# Fitting a nanobody to archaeal translation initiation factor 1A

How does a binder grip a surface where oily side chains lie among acids and lysines? It must cover the nonpolar groups while leaving each charge either a partner or access to water. This is the problem posed by our site on archaeal translation initiation factor 1A.

Target sequence: MAESSKKNKKGNRHSHNRPDEKIRLPKGEELFGIVDTRLGMGKSRIRCSDGKERICRVPGALKRRLWVRPNNIVIIKPWEYEGDRKGDILFNYTPIQIKWLKKEGHLKELLEQEEF

Starting nanobody: QVQLVESGGALVQPGGSLRLSCAASGFIFSVSAMRWYRQAPGKEREWVAGIKAVEGKTSYEDSVKGRFTISRDDARNTVYLQMNSLKPEDTAVYYCAKRRLSSKDPGALYWGQGTQVTVSS

A model of the two together, with the target as the first chain:
């Protein structure tokens, strides 16, 4: 409830900003994830923002448009069954989007999980 | 291609100070945790310090706490190790490291070539 307000953005793009050009955020049961390991056959091990590790896949409808590599930041949706261990990869962020997500504080829980 | 290039190693007297730098490229530095390791002659490589990508959260091996400070500059893709109150026991090759994410060996690290720090009278 008493969350800090977001800081003002630094810098504006010189190209136009469309009103619908928002950075997609996880909604509902969706989570941020970082791709740890590719396992082949469209599957990857993902470290998720809730502290769980899941084997996630790109759904068939997205296979032509959605490619992931280790170290990418993604949105995943846990499966209805076995959701603690499995999920779908729904979105892969660009480096520019990752910078914005980090600056806005959205990646804090995800990025604090890496242990030394 | 991930590259890590350490610099700043030198010969210093006990009690002296030295700042190591590690220039990084080939990955998204601003969301990657970074680490320093060191290897003394005849010893196994040991973790010295780490810094997370968020809010400068840091961790140190017990023998260097209070003397060494790890920091990062995301604009320059560089991680630093400020070493104060150096002791002969700190003599080692110092390595910058980053987690190597791959399906074959997910726990592995990328290493730089290292920089030699020698502390002697």
């Amino acid at each position: 409830m008493a969350e800090s307000s977001k800081k003002n953005k630094k810098g504006n793009r010189h190209s136009h900003n469309r009103p619908d050009e928002k950075i997609r955020l996880p909604k509902g049961e969706e989570l941020f994830g970082i791709v740890d390991t590719r396992l082949g056959m469209g599957k990857s091990r993902i470290r998720c923002s809730d502290g769980k590790e899941r084997i996630c896949r790109v759904p068939g409808a997205l296979k032509r448009r959605l490619w992931v590599r280790p170290n990418n930041i993604v949105i995943i949706k846990p499966w209805e069954y076995e959701g603690d261990r499995k999920g779908d990869i729904l979105f892969n962020y660009t480096p520019i989007q990752i910078k914005w997500l980090k600056k806005e504080g959205h990646l804090k829980e995800l990025l604090e999980q890496e242990e030394f | 291609q991930v590259q890590l290039v350490e610099s700043g190693g030198a010969l210093v007297q006990p009690g002296g100070s030295l700042r190591l730098s590690c220039a990084a490229s080939g990955f998204i530095f601003s969301v990657s945790a970074m680490r320093w390791y060191r290897q003394a002659p005849g010893k196994e490589r040991e973790w010295v310090a780490g810094i997370k990508a968020v809010e400068g959260k840091t961790s140190y091996e017990d023998s260097v706490k209070g003397r060494f400070t790890i920091s990062r500059d995301d604009a320059r893709n560089t991680v630093y190790l400020q070493m104060n109150s150096l002791k002969p026991e700190d003599t080692a090759v110092y390595y910058c490291a980053k987690r190597r994410l791959s399906s074959k060996d997910p726990g592995a690290l990328y290493w730089g070539q290292g920089t030699q720090v020698t502390v002697s009278s």

Every structure and binding effect here comes from computation rather than measurement. Residues are numbered sequentially along each chain, not by an antibody scheme.

Initially, the binder's CDR1 and CDR2 loops meet the target between Lys102 and Phe116, while CDR3 reaches target Asp36. Each step modifies the working design, meaning the best so far, and is compared with it.

## Step 1: G50W

With G50W, predicted affinity falls. Gly50 in CDR2 only grazes target Phe116, and the variant has no reliable pose. There is probably too little room for an indole ring here, and glycine stays.

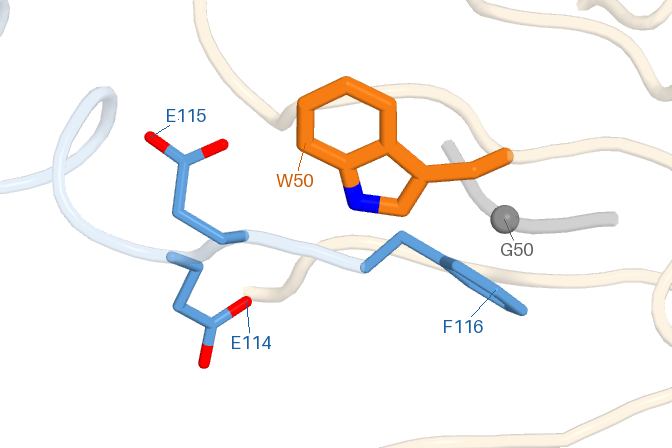
G50W beside target Glu114, Glu115 and Phe116, with the old residue gray, the new orange and the target blue. Here and below, any dashes link polar atoms that lie close in one sampled model; only those that persist from model to model count as bonds in the text.

## Step 2: A53S and S103L

A53S with S103L ranks worse and is dropped. The backbone of Ala53 in CDR2 hydrogen-bonds to target Lys102, while Ser103 in CDR3 has no stable partner. The variant cannot be placed confidently, and either replacement could be responsible.

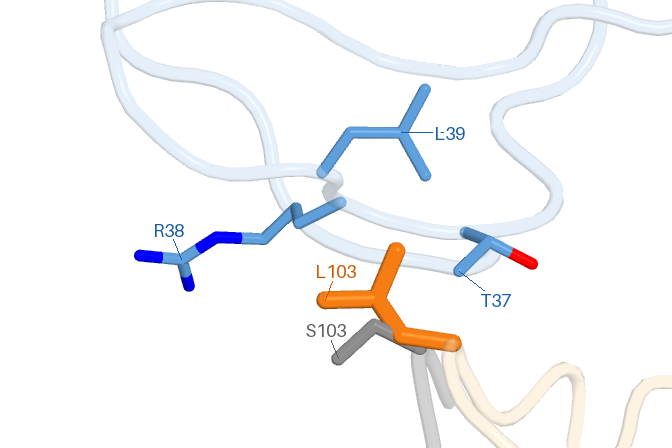
S103L, overlaid on the earlier pose, near target Thr37, Arg38 and Leu39.

## Step 3: I51W

I51W lowers predicted affinity sharply. Ile51 in CDR2 scarcely reaches target Phe116, yet tryptophan leaves the binding mode uncertain. Its rigid bulk may distort the loop that presents neighboring contact residues.

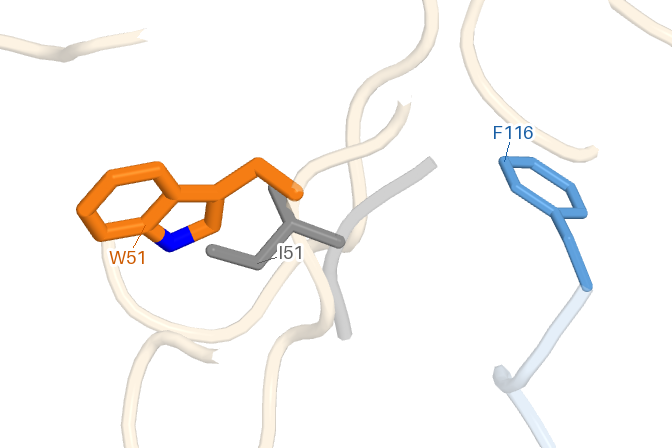
I51W with target Phe116.

## Step 4: S30W and S102N

Together, S30W and S102N rank far worse. Ser30 in CDR1 offers a backbone hydrogen bond to target Lys102, and the binder's Ser102 brushes target Asp36. No dependable pose emerges afterward. Crowding by tryptophan is plausible, but the two effects cannot be separated.

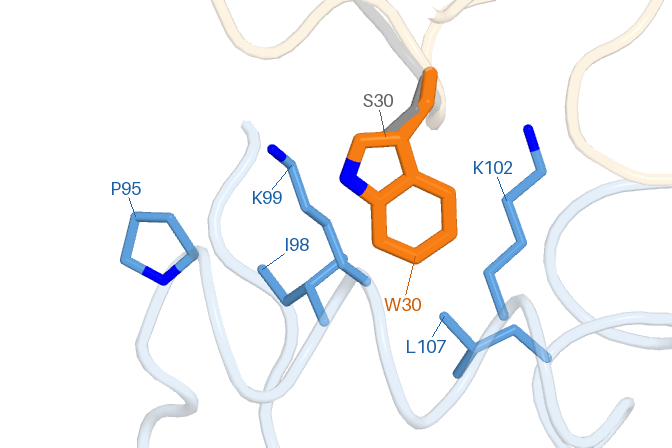
S30W, overlaid on the earlier pose, near target Ile98, Lys99 and Lys102.

## Step 5: I28V and S30T

Predicted affinity falls with I28V and S30T. In CDR1, Ile28 lightly touches target Ile98, close to the bond between binder Ser30 and target Lys102. One replacement removes a carbon and the other adds one, yet even this conservative pair leaves the pose unresolved.

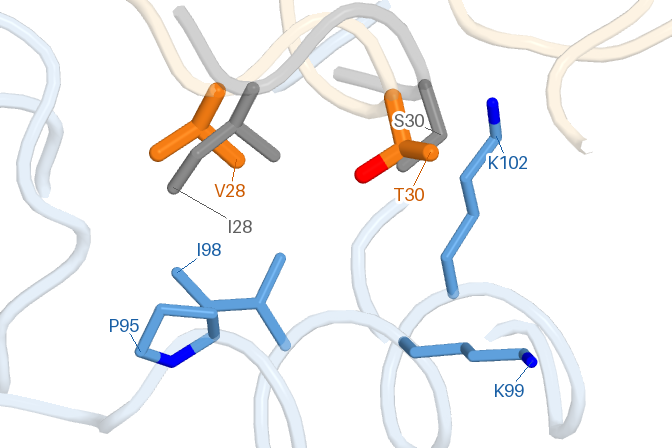
I28V and S30T beside target Pro95, Ile98, Lys99 and Lys102.

## Step 6: K104F

K104F ranks better and gives a new working design. Neither residue at this CDR3 position contacts the target steadily, so the effect seems indirect, perhaps through loop shape. Elsewhere, binder Ala33 gains a backbone hydrogen bond to target Glu114, and binder Ala53 and Val54 settle against target Leu111 and Lys108, respectively. Binder Lys57 loses its salt bridge to target Glu112.

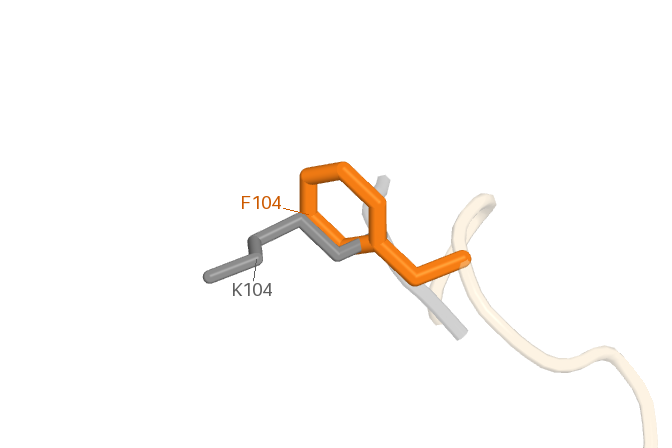
K104F, with no target residue close enough to draw.

## Step 7: V31D

V31D brings a steep fall in predicted affinity. Val31 in CDR1 rests against target Leu111, whereas the aspartate variant finds no convincing pose. A carboxylate is costly to strip of water, and this nonpolar patch probably offers nothing in return.

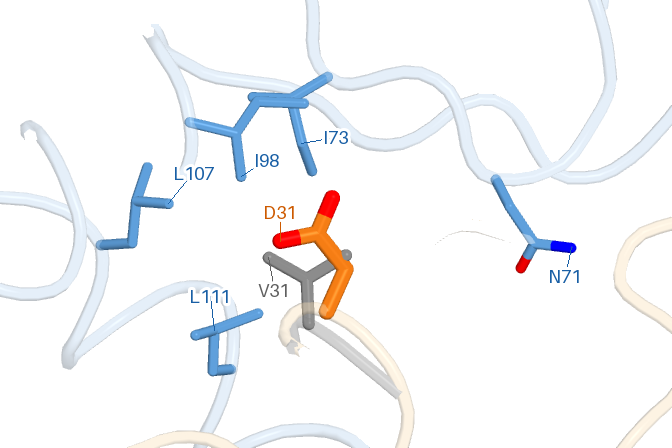
V31D, overlaid on the earlier pose, among target Ile73, Ile98, Leu107 and Leu111.

## Step 8: K52M and S103H

The pair K52M and S103H ranks worse. Lys52 in CDR2 hydrogen-bonds to the backbones of target Glu112 and Glu114. Methionine lies against target Glu114 and Phe116 but cannot donate such bonds. Binder position 103 exchanges contact with target Thr37 for packing against Arg45 and a hydrogen bond to Glu53. The lost lysine bonds may outweigh these gains, though neither replacement is tested alone.

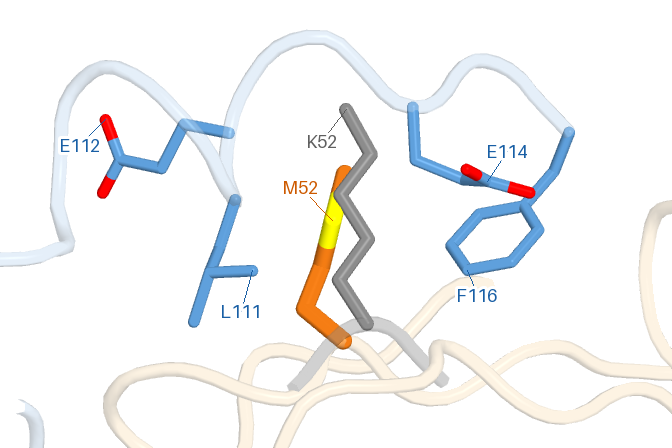
K52M beside target Leu111, Glu112, Glu114 and Phe116.

## Step 9: K52R

Predicted affinity falls with K52R. Arginine keeps the positive charge and the contact with target Phe116, but loses both hydrogen bonds to the target backbone. Charge alone therefore seems insufficient. Lysine's compact ammonium group probably fits these carbonyls better than a flat guanidinium does, and Lys52 stays.

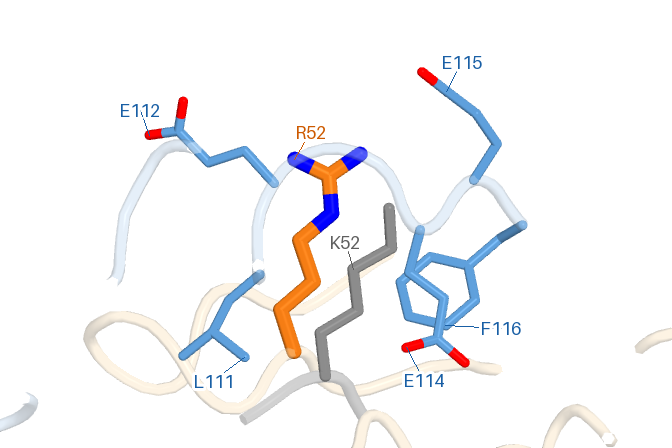
K52R beside target Glu112, Glu114 and Phe116.

## Step 10: V31I and L101Y

With V31I and L101Y, predicted affinity rises, and both are carried forward. Binder Ile31 retains target Leu111 and also reaches Ile73 and Ile98, suggesting that its extra carbon fills the hydrophobic patch more fully. In CDR3, Tyr101 meets target Asp36 and Asn71, as leucine did. The credit belongs to the pair.

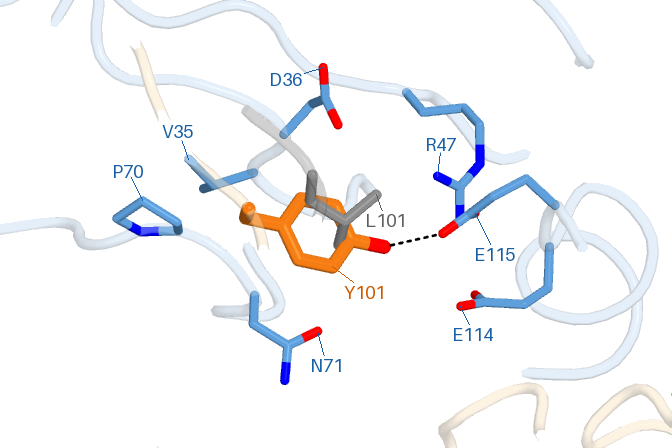
L101Y near target Asp36, Pro70, Asn71 and Glu114.

## Step 11: I51M

I51M ranks better and joins the working design. Like isoleucine, Met51 only skims target Phe116, and binder Ala53 loses touch with target Leu111, so the contacts do not explain the gain. A flexible chain may suit CDR2 where rigid tryptophan does not.

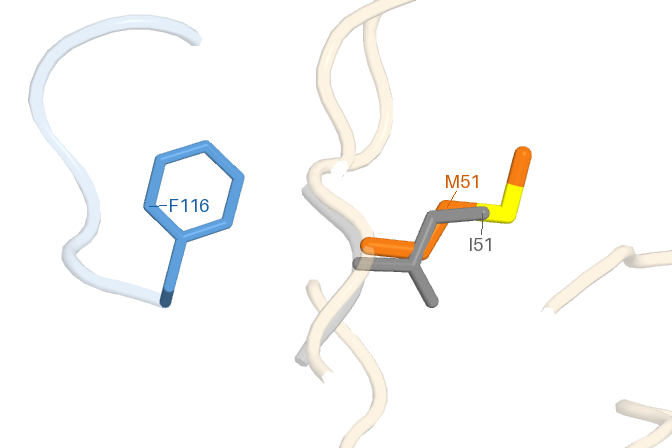
I51M with target Phe116.

## Step 12: S30W and K52R

Combining S30W with K52R makes predicted affinity plunge. Binder Ser30 and Lys52 hydrogen-bond to target Lys102 and to the Glu112 and Glu114 backbones, respectively, and the variant has no trustworthy pose. K52R alone kept a pose in step 9, which casts suspicion on tryptophan, although the background has since changed.

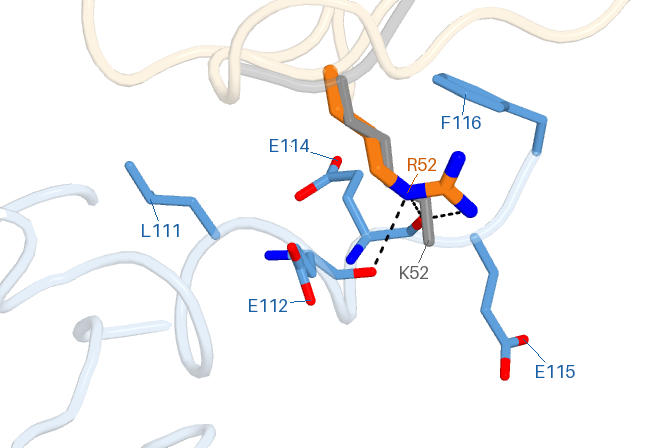
K52R near target Leu111, Glu112, Glu114 and Phe116.

## Step 13: A53E and S102N

A53E plus S102N ranks far worse. Both original residues bond through their backbones, binder Ala53 to target Lys102 and binder Ser102 now to target Asp36. Glutamate might seem a natural partner for that lysine, but the complex cannot be modelled with confidence. Either side chain could disturb the backbone geometry.

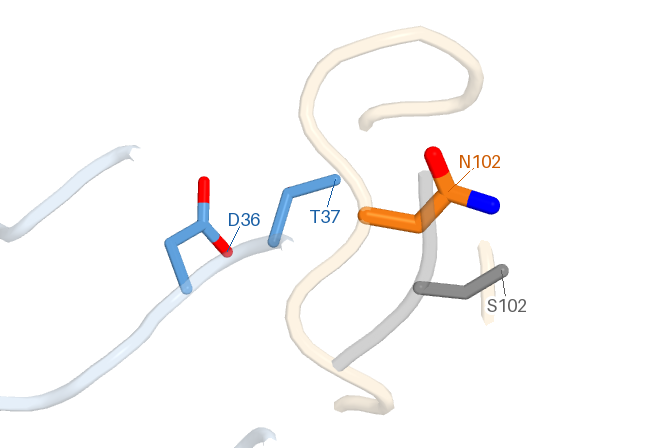
S102N, overlaid on the earlier pose, beside target Asp36 and Thr37.

## Step 14: K57W

Predicted affinity falls steeply with K57W. Lys57 in CDR2 grazes target Glu112 and Phe116, while tryptophan grazes only Phe116. Binder Arg35 also loses a hydrogen bond to that residue's backbone. These modest changes hardly explain so large a fall, though removing a positive charge near the target's acidic tail may contribute.

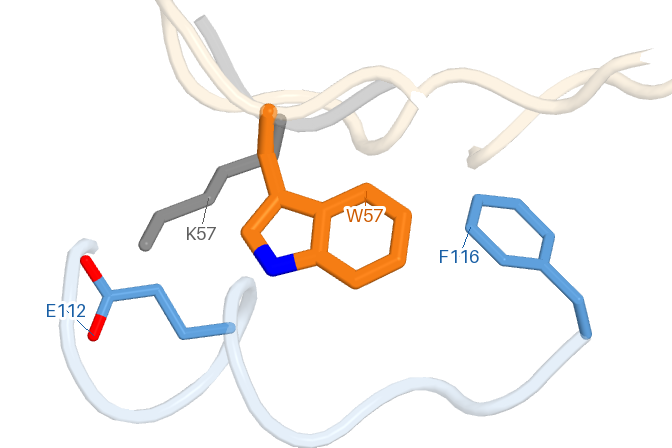
K57W with target Glu112 and Phe116.

## Step 15: R35L and G50A

R35L with G50A ranks far worse. Arg35 in CDR1 forms a salt bridge with target Glu114 and hydrogen-bonds to the backbones of Glu115 and Phe116, whereas leucine makes no lasting contact. Binder Ala50 does press against target Phe116, but CDR3 loses bonds to target Asp36. Losing arginine's polar network is the likelier cause, although it is not isolated.

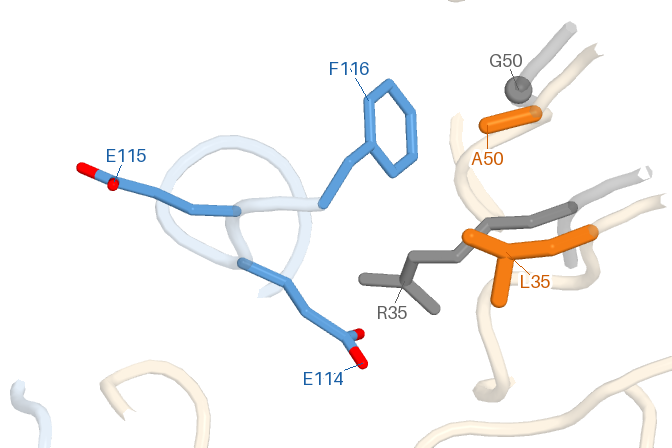
R35L and G50A beside target Glu114, Glu115 and Phe116.

## Step 16: I31V and Y101L

I31V and Y101L, which reverse step 10, lower predicted affinity. Binder Val31 gives up target Ile98 and Lys102. In the working design, Tyr101 also touches target Ile34 and Pro70 and hydrogen-bonds to Glu114, all of which leucine forfeits. The longer reach of the larger pair again appears useful, and both stay.

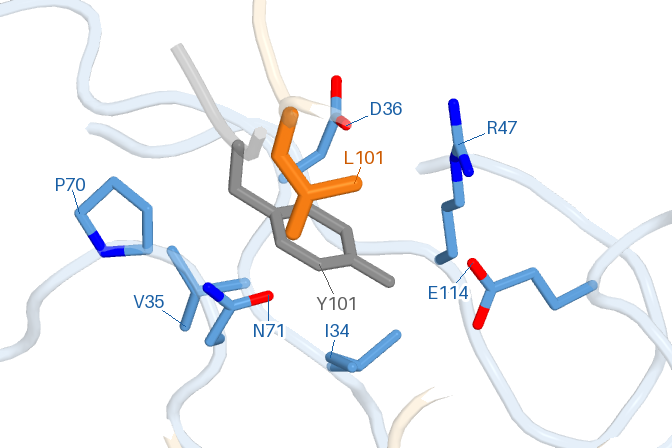
Y101L among target Ile34, Asp36, Pro70, Asn71 and Glu114.

## Step 17: I31L

I31L ranks far worse. Binder Ile31 nestles among target Ile73, Ile98, Lys102 and Leu111, but its isomer yields no credible pose. Valine and isoleucine both branch at the beta carbon, and leucine one carbon farther out, so shape appears to matter alongside hydrophobicity.

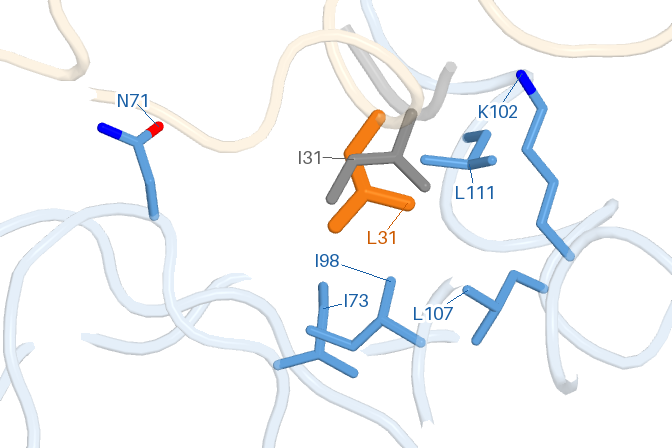
I31L among target Ile73, Ile98, Lys102 and Leu111.

## Step 18: S30R

S30R causes a large fall in predicted affinity. Serine's backbone bond to target Lys102 disappears as the nanobody adopts a different pose, in which Arg30 forms a salt bridge with target Asp36 and hydrogen-bonds to Val35, Asp36 and Asn71. Arginine may not fit the original arrangement, and its new bonds apparently fail to compensate.

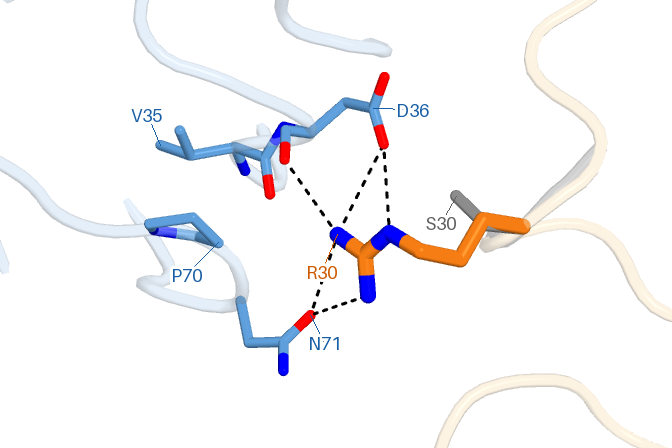
S30R, with the old binder overlaid on the new pose, near target Val35, Asp36 and Asn71.

## Step 19: Y101R and S102E

Predicted affinity rises with Y101R and S102E, and both are kept. Binder Arg101 preserves much of tyrosine's packing and forms salt bridges with target Asp36 and Glu114, although it approaches the like charge of target Arg47. Binder Glu102 trades serine's backbone bond to target Asp36 for one to Thr37 and leans on Pro70. Bridging two acids plausibly helps, but the replacements are only tested together.

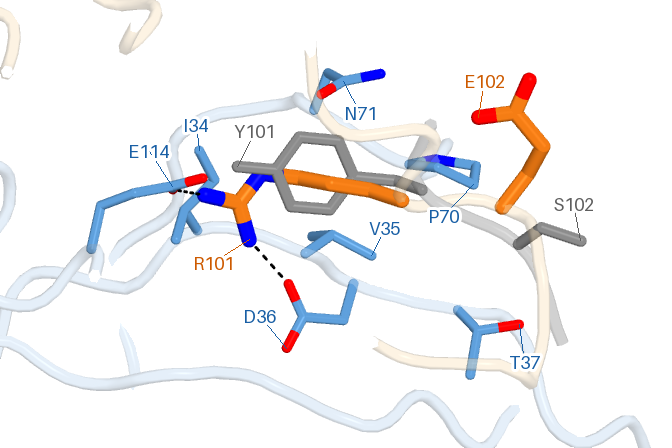
Y101R and S102E near target Asp36, Thr37, Pro70 and Glu114.

## What this target asks of a binder

The best design comes from step 19 and carries V31I, I51M, L101R, S102E and K104F. It ranks far better than the start, with a confidently predicted interface.

Final sequence: QVQLVESGGALVQPGGSLRLSCAASGFIFSISAMRWYRQAPGKEREWVAGMKAVEGKTSYEDSVKGRFTISRDDARNTVYLQMNSLKPEDTAVYYCAKRRRESFDPGALYWGQGTQVTVSS

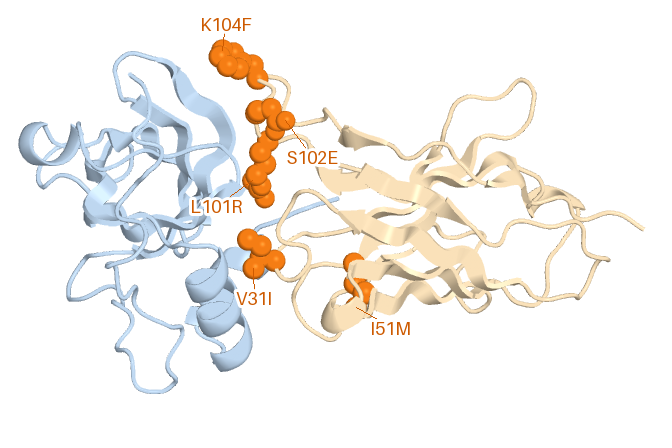
The final complex, with the target pale blue, the binder pale orange and side chains that differ from the start as orange spheres.

The predictions favor a beta-branched hydrophobic residue at binder position 31, with isoleucine filling the patch formed by target Ile73, Ile98 and Leu111. For the target's acidic tail, they favor binder Arg35 and Lys52, which donate hydrogen bonds to its backbone and pack against Phe116. Small residues at binder positions 30 and 53 accompany the backbone bonds to target Lys102.

In CDR3, the favored pair is Arg101 with Glu102, the arginine spanning target Asp36 and Glu114. Binder Met51, Lys57 and Phe104 are also preferred, for reasons that their contacts leave unclear.

The predictions argue against tryptophan at binder positions 50, 51 and 57, large side chains at 30, aspartate or leucine at 31, and replacing Lys52. Even a swap that preserves charge or size can lower predicted affinity when it changes the side chain's shape.